User: Here is the target, a GyrI-like domain-containing protein from Proteiniclasticum: MIPEIALKQQGYQPIMSIRTVTRMEDLPKLIGEKFMRIDRYLKDLGVENSGAPFVAYYNLDMAKLDVEIGFPVEDILPGEGEMCPGELPEGPWVTTLYEGPYEGMKVAYEAMMAWMAVNGWEVAGPYYEMYLNSPDEVKPEKLMTRIEVVVKKAEEESHGMFRND

And the starting nanobody: QVQLVESGGGLVQPGGSLRLSCAASGFLFRFYAMNWYRQVPGQGLEWVTSIGTDGSTNYADSVKGRFTVSRDNPKSTVSLQMNSLKPEDTGVYYCMALSPPVRYGGHWGQGTQVTVSS

Predicted complex (target, then binder):
């Protein structure tokens, strides 16, 4: 079954995050460590995150992944060290909900890419994975991950521009 | 069905050049970052270069200035121009296509042999 794919308009959403470069092999440990560090910092500030923790992927280079690991927050907060205040990109995003083991997410991404191709959307920013629950809470079949991508309408560009497709 | 088929390998003398090609089918090529890896005798699998969906490139230090990666999205191909080849470049070169989720690998080709020997 193909997951439900939707277009949404992302509004103002402050975040606290760490942006770093890593190898794919190191990524699972890095994600866990950075989530714990940000969670501790937010607790030290006396605030709670306003939604699910996320990882944003800015490229697809397994040896030099450019990733952002973070939490949404209610209001902009001061940074500390590698932890930086920021905002999610505003504008159109394509979104879908995936239920299942993480290794099965490729089906949802493929459905999303097919939907974007048919509906004339192009990737215009990072891919987001929002982890709605965790392996510590549920069995792999019950993991819930919201998968989103920043998009732009595929339209004819000014002369001299080349589209990557 | 997904296929990645490498070609262009062979035997070449030190200082020579080869151009590898990888033909892709069965997936939406423009959404995939393309990579070259190599299996060098006596070593594990080594990343060589990548080219992102936006055309941006990255290279391993050992090949910078000698190798050039390019992609042709209408033809669903990625190419690797290898110049100034050295014996240590000998190995099986694999094309790999990656889309999210990055943690669970991508599509791999069968490999093509490159041998640099006098």
């Amino acid at each position: 079954m193909i997951p439900e794919i939707a277009l949404k308009q992302q509004g103002y959403q402050p975040i606290m995050s760490i942006r770093t470069v890593t190898r794919m092999e190191d990524l699972p440990k890095l994600i866990g460590e950075k989530f714990m560090r940000i969670d501790r910092y937010l607790k030290d500030l006396g605030v709670e995150n306003s939604g699910a923790p996320f990882v944003a992927y800015y490229n697809l280079d397994m040896a030099k992944l450019d990733v952002e690991i973070g939490f949404p927050v209610e209001d902009i907060l001061p940074g500390e060290g590698e932890m930086c205040p920021g905002e999610l990109p505003e504008g159109p995003w394509v979104t879908t909900l995936y239920e299942g083991p993480y290794e099965g997410m490729k089906v949802a991404y493929e459905a999303m890419m097919a939907w974007m191709a048919v509906n004339g959307w192009e990737v215009a920013g990072p891919y987001y994975e929002m982890y709605l629950n965790s392996p510590d809470e549920v069995k792999p079949e019950k993991l819930m991950t919201r998968i989103e991508v920043v998009v732009k309408k595929a339209e004819e560009e000014s002369h001299g521009m080349f589209r990557n497709d | 069905q997904v296929q990645l088929v490498e070609s262009g390998g062979g035997l070449v003398q030190p200082g020579g050049s080869l151009r590898l090609s990888c033909a892709a089918s069965g997936f939406l090529f423009r959404f995939y970052a393309m990579n070259w890896y190599r299996q060098v005798p006596g070593q594990g699998l080594e990343w060589v270069t990548s080219i992102g969906t936006d055309g941006s490139t990255n290279y391993a230090d050992s090949v910078k200035g000698r190798f050039t990666v390019s992609r042709d999205n209408p033809k669903s191909t990625v190419s690797l121009q290898m110049n100034s080849l050295k014996p240590e470049d000998t190995g099986v070169y694999y094309c790999m296509a990656l889309s999210p989720p990055v943690r669970y690998g991508g599509h791999w080709g069968q490999g093509t042999q490159v041998t640099v020997s006098s």

Where does it sit?

Advisor: Numbering each chain sequentially, CDR3 lies among target helices and strands around L27, Y57 and Y109. CDR1 rests against target M113, and CDR2 meets the loop carrying D61. All structures and effects here are a model's predictions, plausible but untested. Each step is compared with the parent sequence, the best design so far.

User: The first step is L28→W with R30→S. In CDR1, L28 lies against target M113 and A114, while R30 grazes A117. What happens?

Advisor: The pair is predicted to weaken binding. No reliable pose emerges, and neither mutation can be singled out.

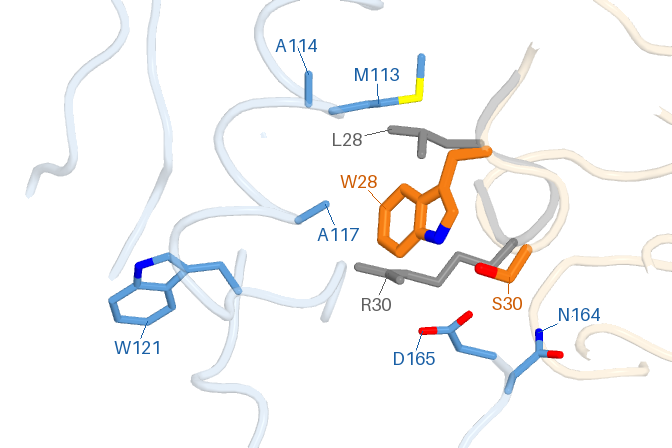
L28→W and R30→S overlaid on the parent pose near target M113, A114 and A117, with old side chains gray, new ones orange and target residues blue. Throughout, dashed lines are the polar contacts of just the one model drawn; the text goes by what most predictions agree on, which may be fewer bonds.

User: What about L28→W with A33→G and S56→T? A33 touches target L60, and S56 has no steady partner.

Advisor: Predicted binding is about unchanged, so the parent stays. The pose shifts, however: W28 meets target A124, T56 hydrogen-bonds to K64, and G33 and F31 form backbone hydrogen bonds with L60. F31 leaves target M113, M116 and V123, so gains may offset losses.

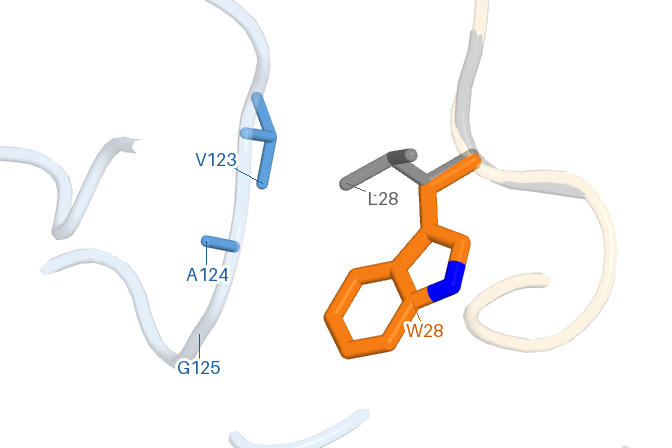
L28→W near target V123, A124 and G125, with the old binder overlaid on the new pose.

User: And D54→W with P101→V? D54 in CDR2 has no lasting contact, while P101 in CDR3 nestles against target M105, K106 and Y109.

Advisor: Together they are predicted to weaken binding sharply, leaving the pose uncertain. Proline's ring may brace the loop against that helix, though the tryptophan could also be responsible.

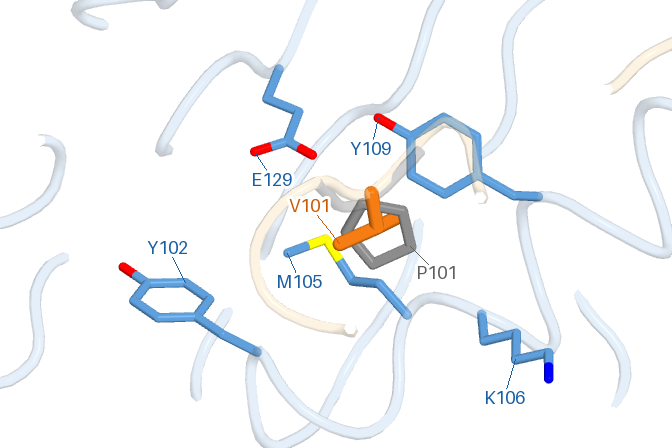
P101→V beside target M105, K106 and Y109.

User: T53→N and N58→F both lie in CDR2. T53 has no steady partner, and N58 brushes target D61. How do they fare?

Advisor: They are predicted to weaken binding. The model cannot place the variant, and such sparse original contacts don't explain why.

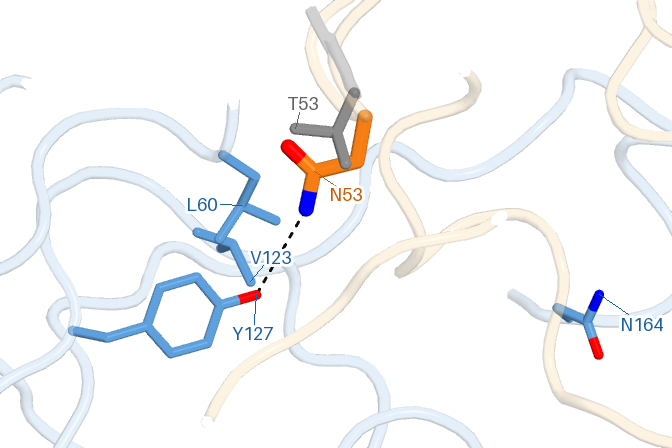
T53→N with target L60, V123 and Y127.

User: Suppose S56→T comes with R103→V, replacing an arginine that leans on target L27?

Advisor: This step is predicted to weaken binding, with no dependable pose. Branched valine might constrain CDR3 awkwardly, but its effect isn't isolated.

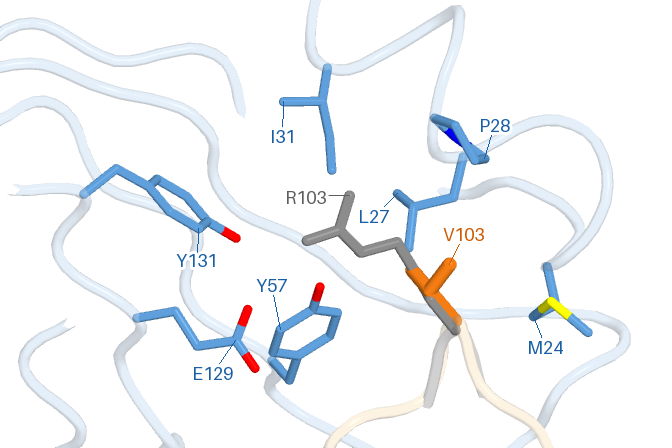
R103→V near target M24, L27 and P28.

User: How about R103→Y with Y104→I? Y104 rests on target Y102 and E103.

Advisor: Binding is predicted to hold roughly level, and the parent stays. Binder Y103 contacts target M24 and hydrogen-bonds to E129, and V102 gains L60, while I104 keeps only E103. These changes may cancel out.

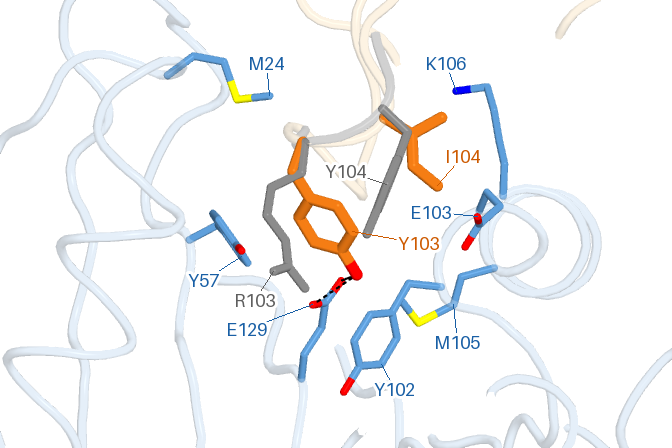
R103→Y and Y104→I among target M24, Y102, E103 and E129.

User: Next come R30→S, A33→G and L98→I. R30 skims target A117, A33 touches L60, and L98 in CDR3 sits against L60 and M62.

Advisor: The trio is predicted to strengthen binding greatly and becomes the parent sequence. S30 has no steady contact, while I98 adds target M24 to its hydrophobic partners. The pose shifts: L28 and F31 leave target M113, F31 settles against Y58 and N59, and both F31 and G33 make backbone hydrogen bonds with L60. Losing alanine's methyl probably lets the backbones approach. Yet an earlier G33 variant forms those bonds without a net gain, so credit belongs to the combination.

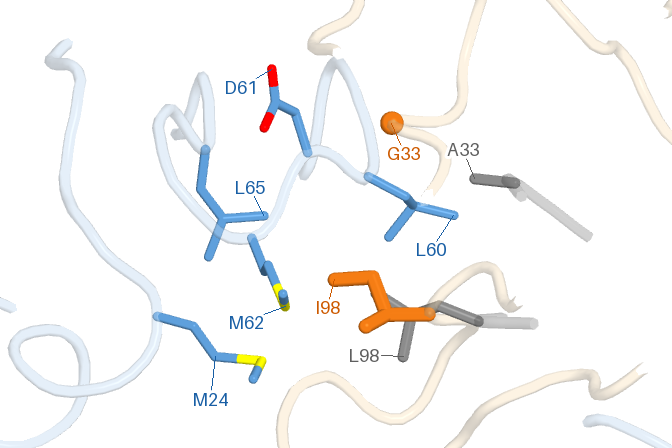
L98→I and A33→G beside target M24, L60 and M62.

User: On this parent, what of N35→Y, D54→Y and P100→S? N35 grazes target M62. D54 now forms a salt bridge with K64, near the like-charged D61, and P100 contacts L60, Y109 and Y127.

Advisor: They are predicted to weaken binding severely, and no convincing pose remains. Losing the salt bridge, losing proline's nonpolar ring or crowding position 35 could each contribute.

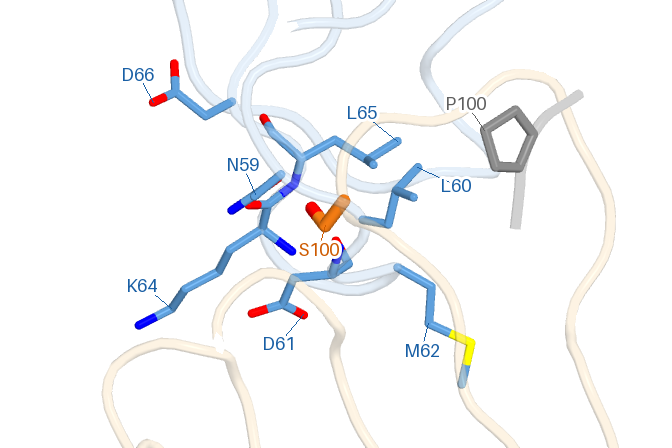
The variant carrying P100→S overlaid on the parent pose, with target N59, L60, M62 and K64.

User: What does Y104→K do alone, replacing the ring against target Y102 and E103?

Advisor: It is predicted to weaken binding greatly, with the pose unresolved. Although lysine could in principle pair with target E103, hydrophobic bulk seems more useful here, consistent with the tolerated isoleucine variant.

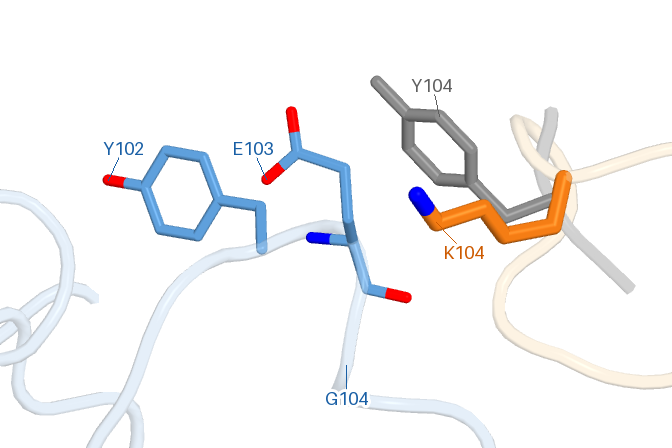
Y104→K beside target Y102, E103 and G104.

User: And F31→I with I98→H? F31 touches target Y58, N59, L60 and Y127, and I98 touches M24, L60 and M62.

Advisor: This pairing is predicted to weaken binding drastically and yields no trustworthy pose. Isoleucine may not cover what the flat ring does, and histidine is polar for such greasy surroundings.

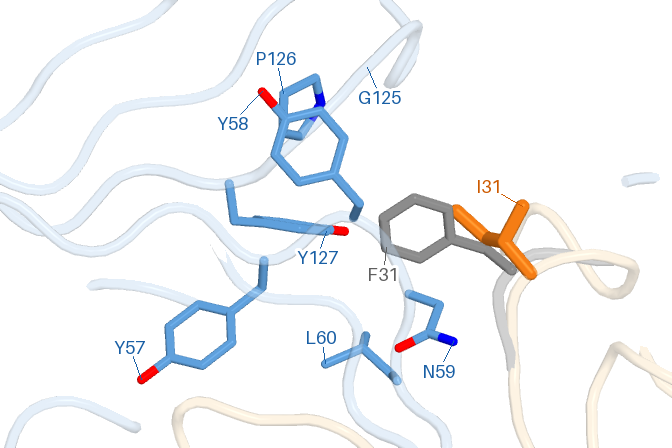
F31→I overlaid on the parent pose, near target Y58, N59, L60 and Y127.

User: What if those positions take F31→L and I98→Y?

Advisor: That too is predicted to weaken binding greatly, without a settled pose. Both steps remove the ring at 31 and put one at 98, so either lost packing or crowding could explain them.

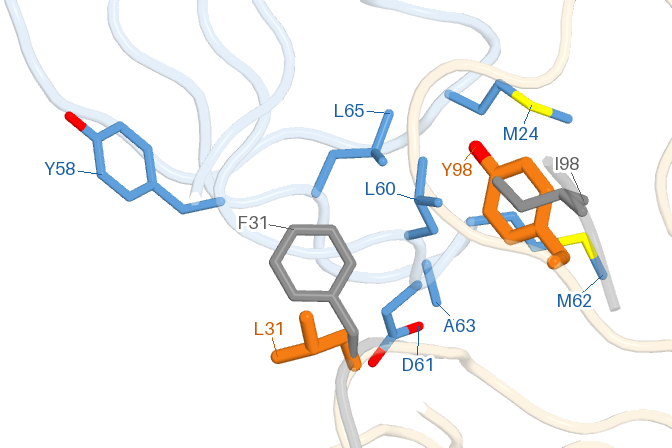
F31→L and I98→Y overlaid on the parent pose, near target M24, Y58, L60 and M62.

User: Binder V102 sits among target M24, L27 and Y57. What does V102→W do?

Advisor: The mutation is predicted to weaken binding steeply. The model finds no clear placement, probably because tryptophan overfills this hydrophobic recess.

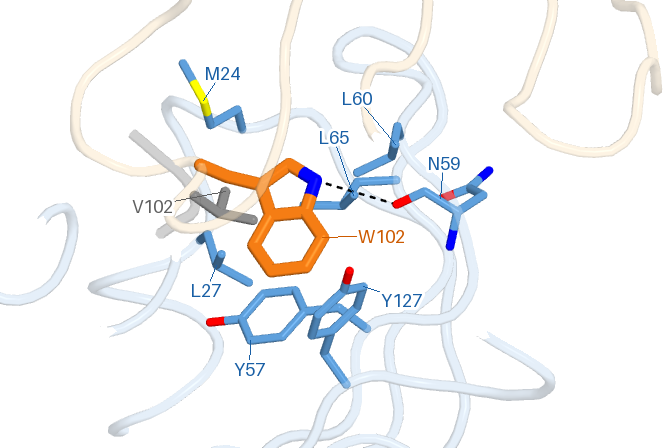
V102→W among target M24, L27, Y57 and L65.

User: Consider F27→L with R103→G. F27 in CDR1 has no steady target contact, while R103 now rests on target M24 and P28.

Advisor: These are predicted to strengthen binding, and both enter the parent sequence. L27 still has no regular partner, and G103 only brushes target M24, so their contacts don't explain the gain. Glycine may ease the CDR3 turn, but the two mutations aren't separated.

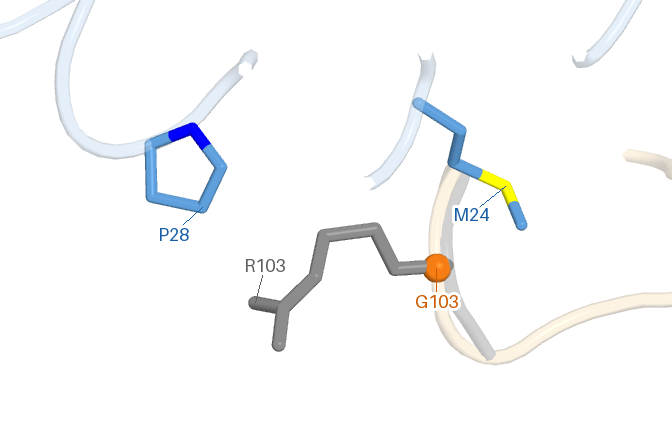
R103→G beside target M24 and P28.

User: What about L28→W alone, now that L28 only skims target V123?

Advisor: It is predicted to strengthen binding and is carried forward. W28 spreads across target V123, A124 and G125, whose small residues probably leave room for a broad ring. The earlier steps containing it have other mutations and a different parent, so its benefit seems to depend on context.

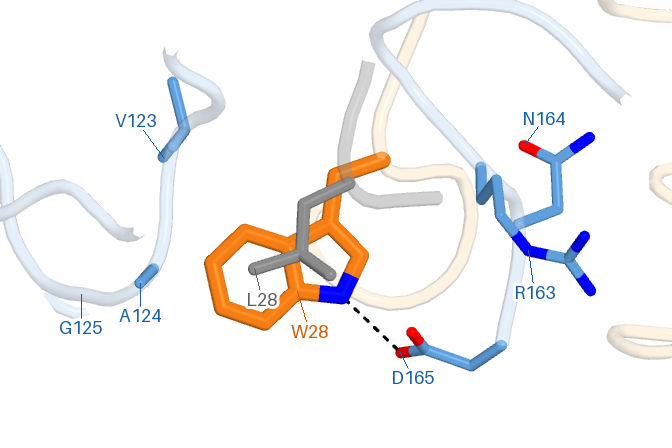
L28→W beside target V123, A124 and G125.

User: And V102→I, G103→E and Y104→N? V102 contacts target M24, L27, Y57 and L65, G103 grazes M24, and Y104 lies on Y102 and E103.

Advisor: The set is predicted to weaken binding greatly. I102 loses target L27, and the new glutamate finds no steady partner. N104 trades ring packing for a hydrogen bond to the backbone of target E103. Lost hydrophobic contact is a plausible cause, as with Y104→K, though any of the three could contribute.

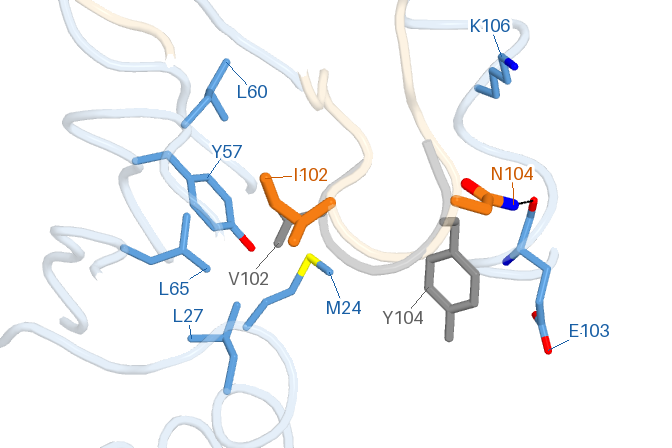
V102→I and Y104→N near target M24, L27, Y57 and E103.

User: Which design comes out best overall?

Advisor: The one carrying F27→L, L28→W, R30→S, A33→G, L98→I and R103→G. It has a confidently modelled interface and is predicted to bind far more strongly than the start.

Its sequence is: QVQLVESGGGLVQPGGSLRLSCAASGLWFSFYGMNWYRQVPGQGLEWVTSIGTDGSTNYADSVKGRFTVSRDNPKSTVSLQMNSLKPEDTGVYYCMAISPPVGYGGHWGQGTQVTVSS

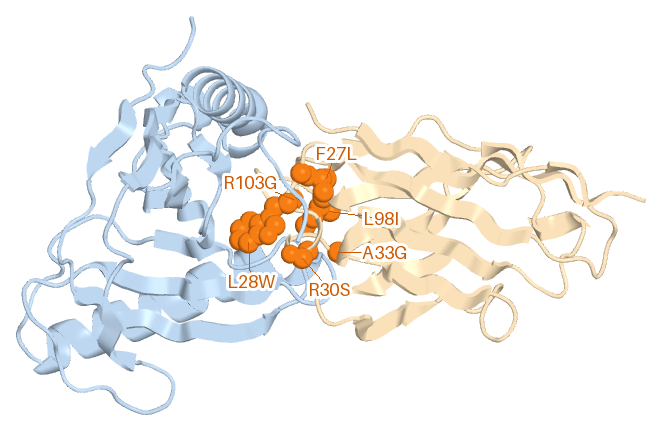
The final complex, with the target pale blue, the binder pale orange and side chains differing from the start as orange spheres.

User: So what does this target want from a binder?

Advisor: The predictions favor close packing around target L60. In CDR1, that means aromatic F31 and tiny G33, both hydrogen-bonded to its backbone, plus a broad W28 over target V123 to G125.

In CDR3, they favor aliphatic I98 against target M24, L60 and M62, prolines at 100 and 101 against Y109, and compact V102 beside L27 and Y57. Glycine suits 103, and tyrosine at 104 covers target Y102 and E103. CDR2 supplies polar contacts: T53 to target N59 and D61, and D54 and S56 to K64.

The predictions argue most directly against tryptophan at 102 and lysine at 104. With less certainty, because the mutations come in groups, they discourage replacing either proline, putting aromatics at 54 or 98, and removing the ring at 31.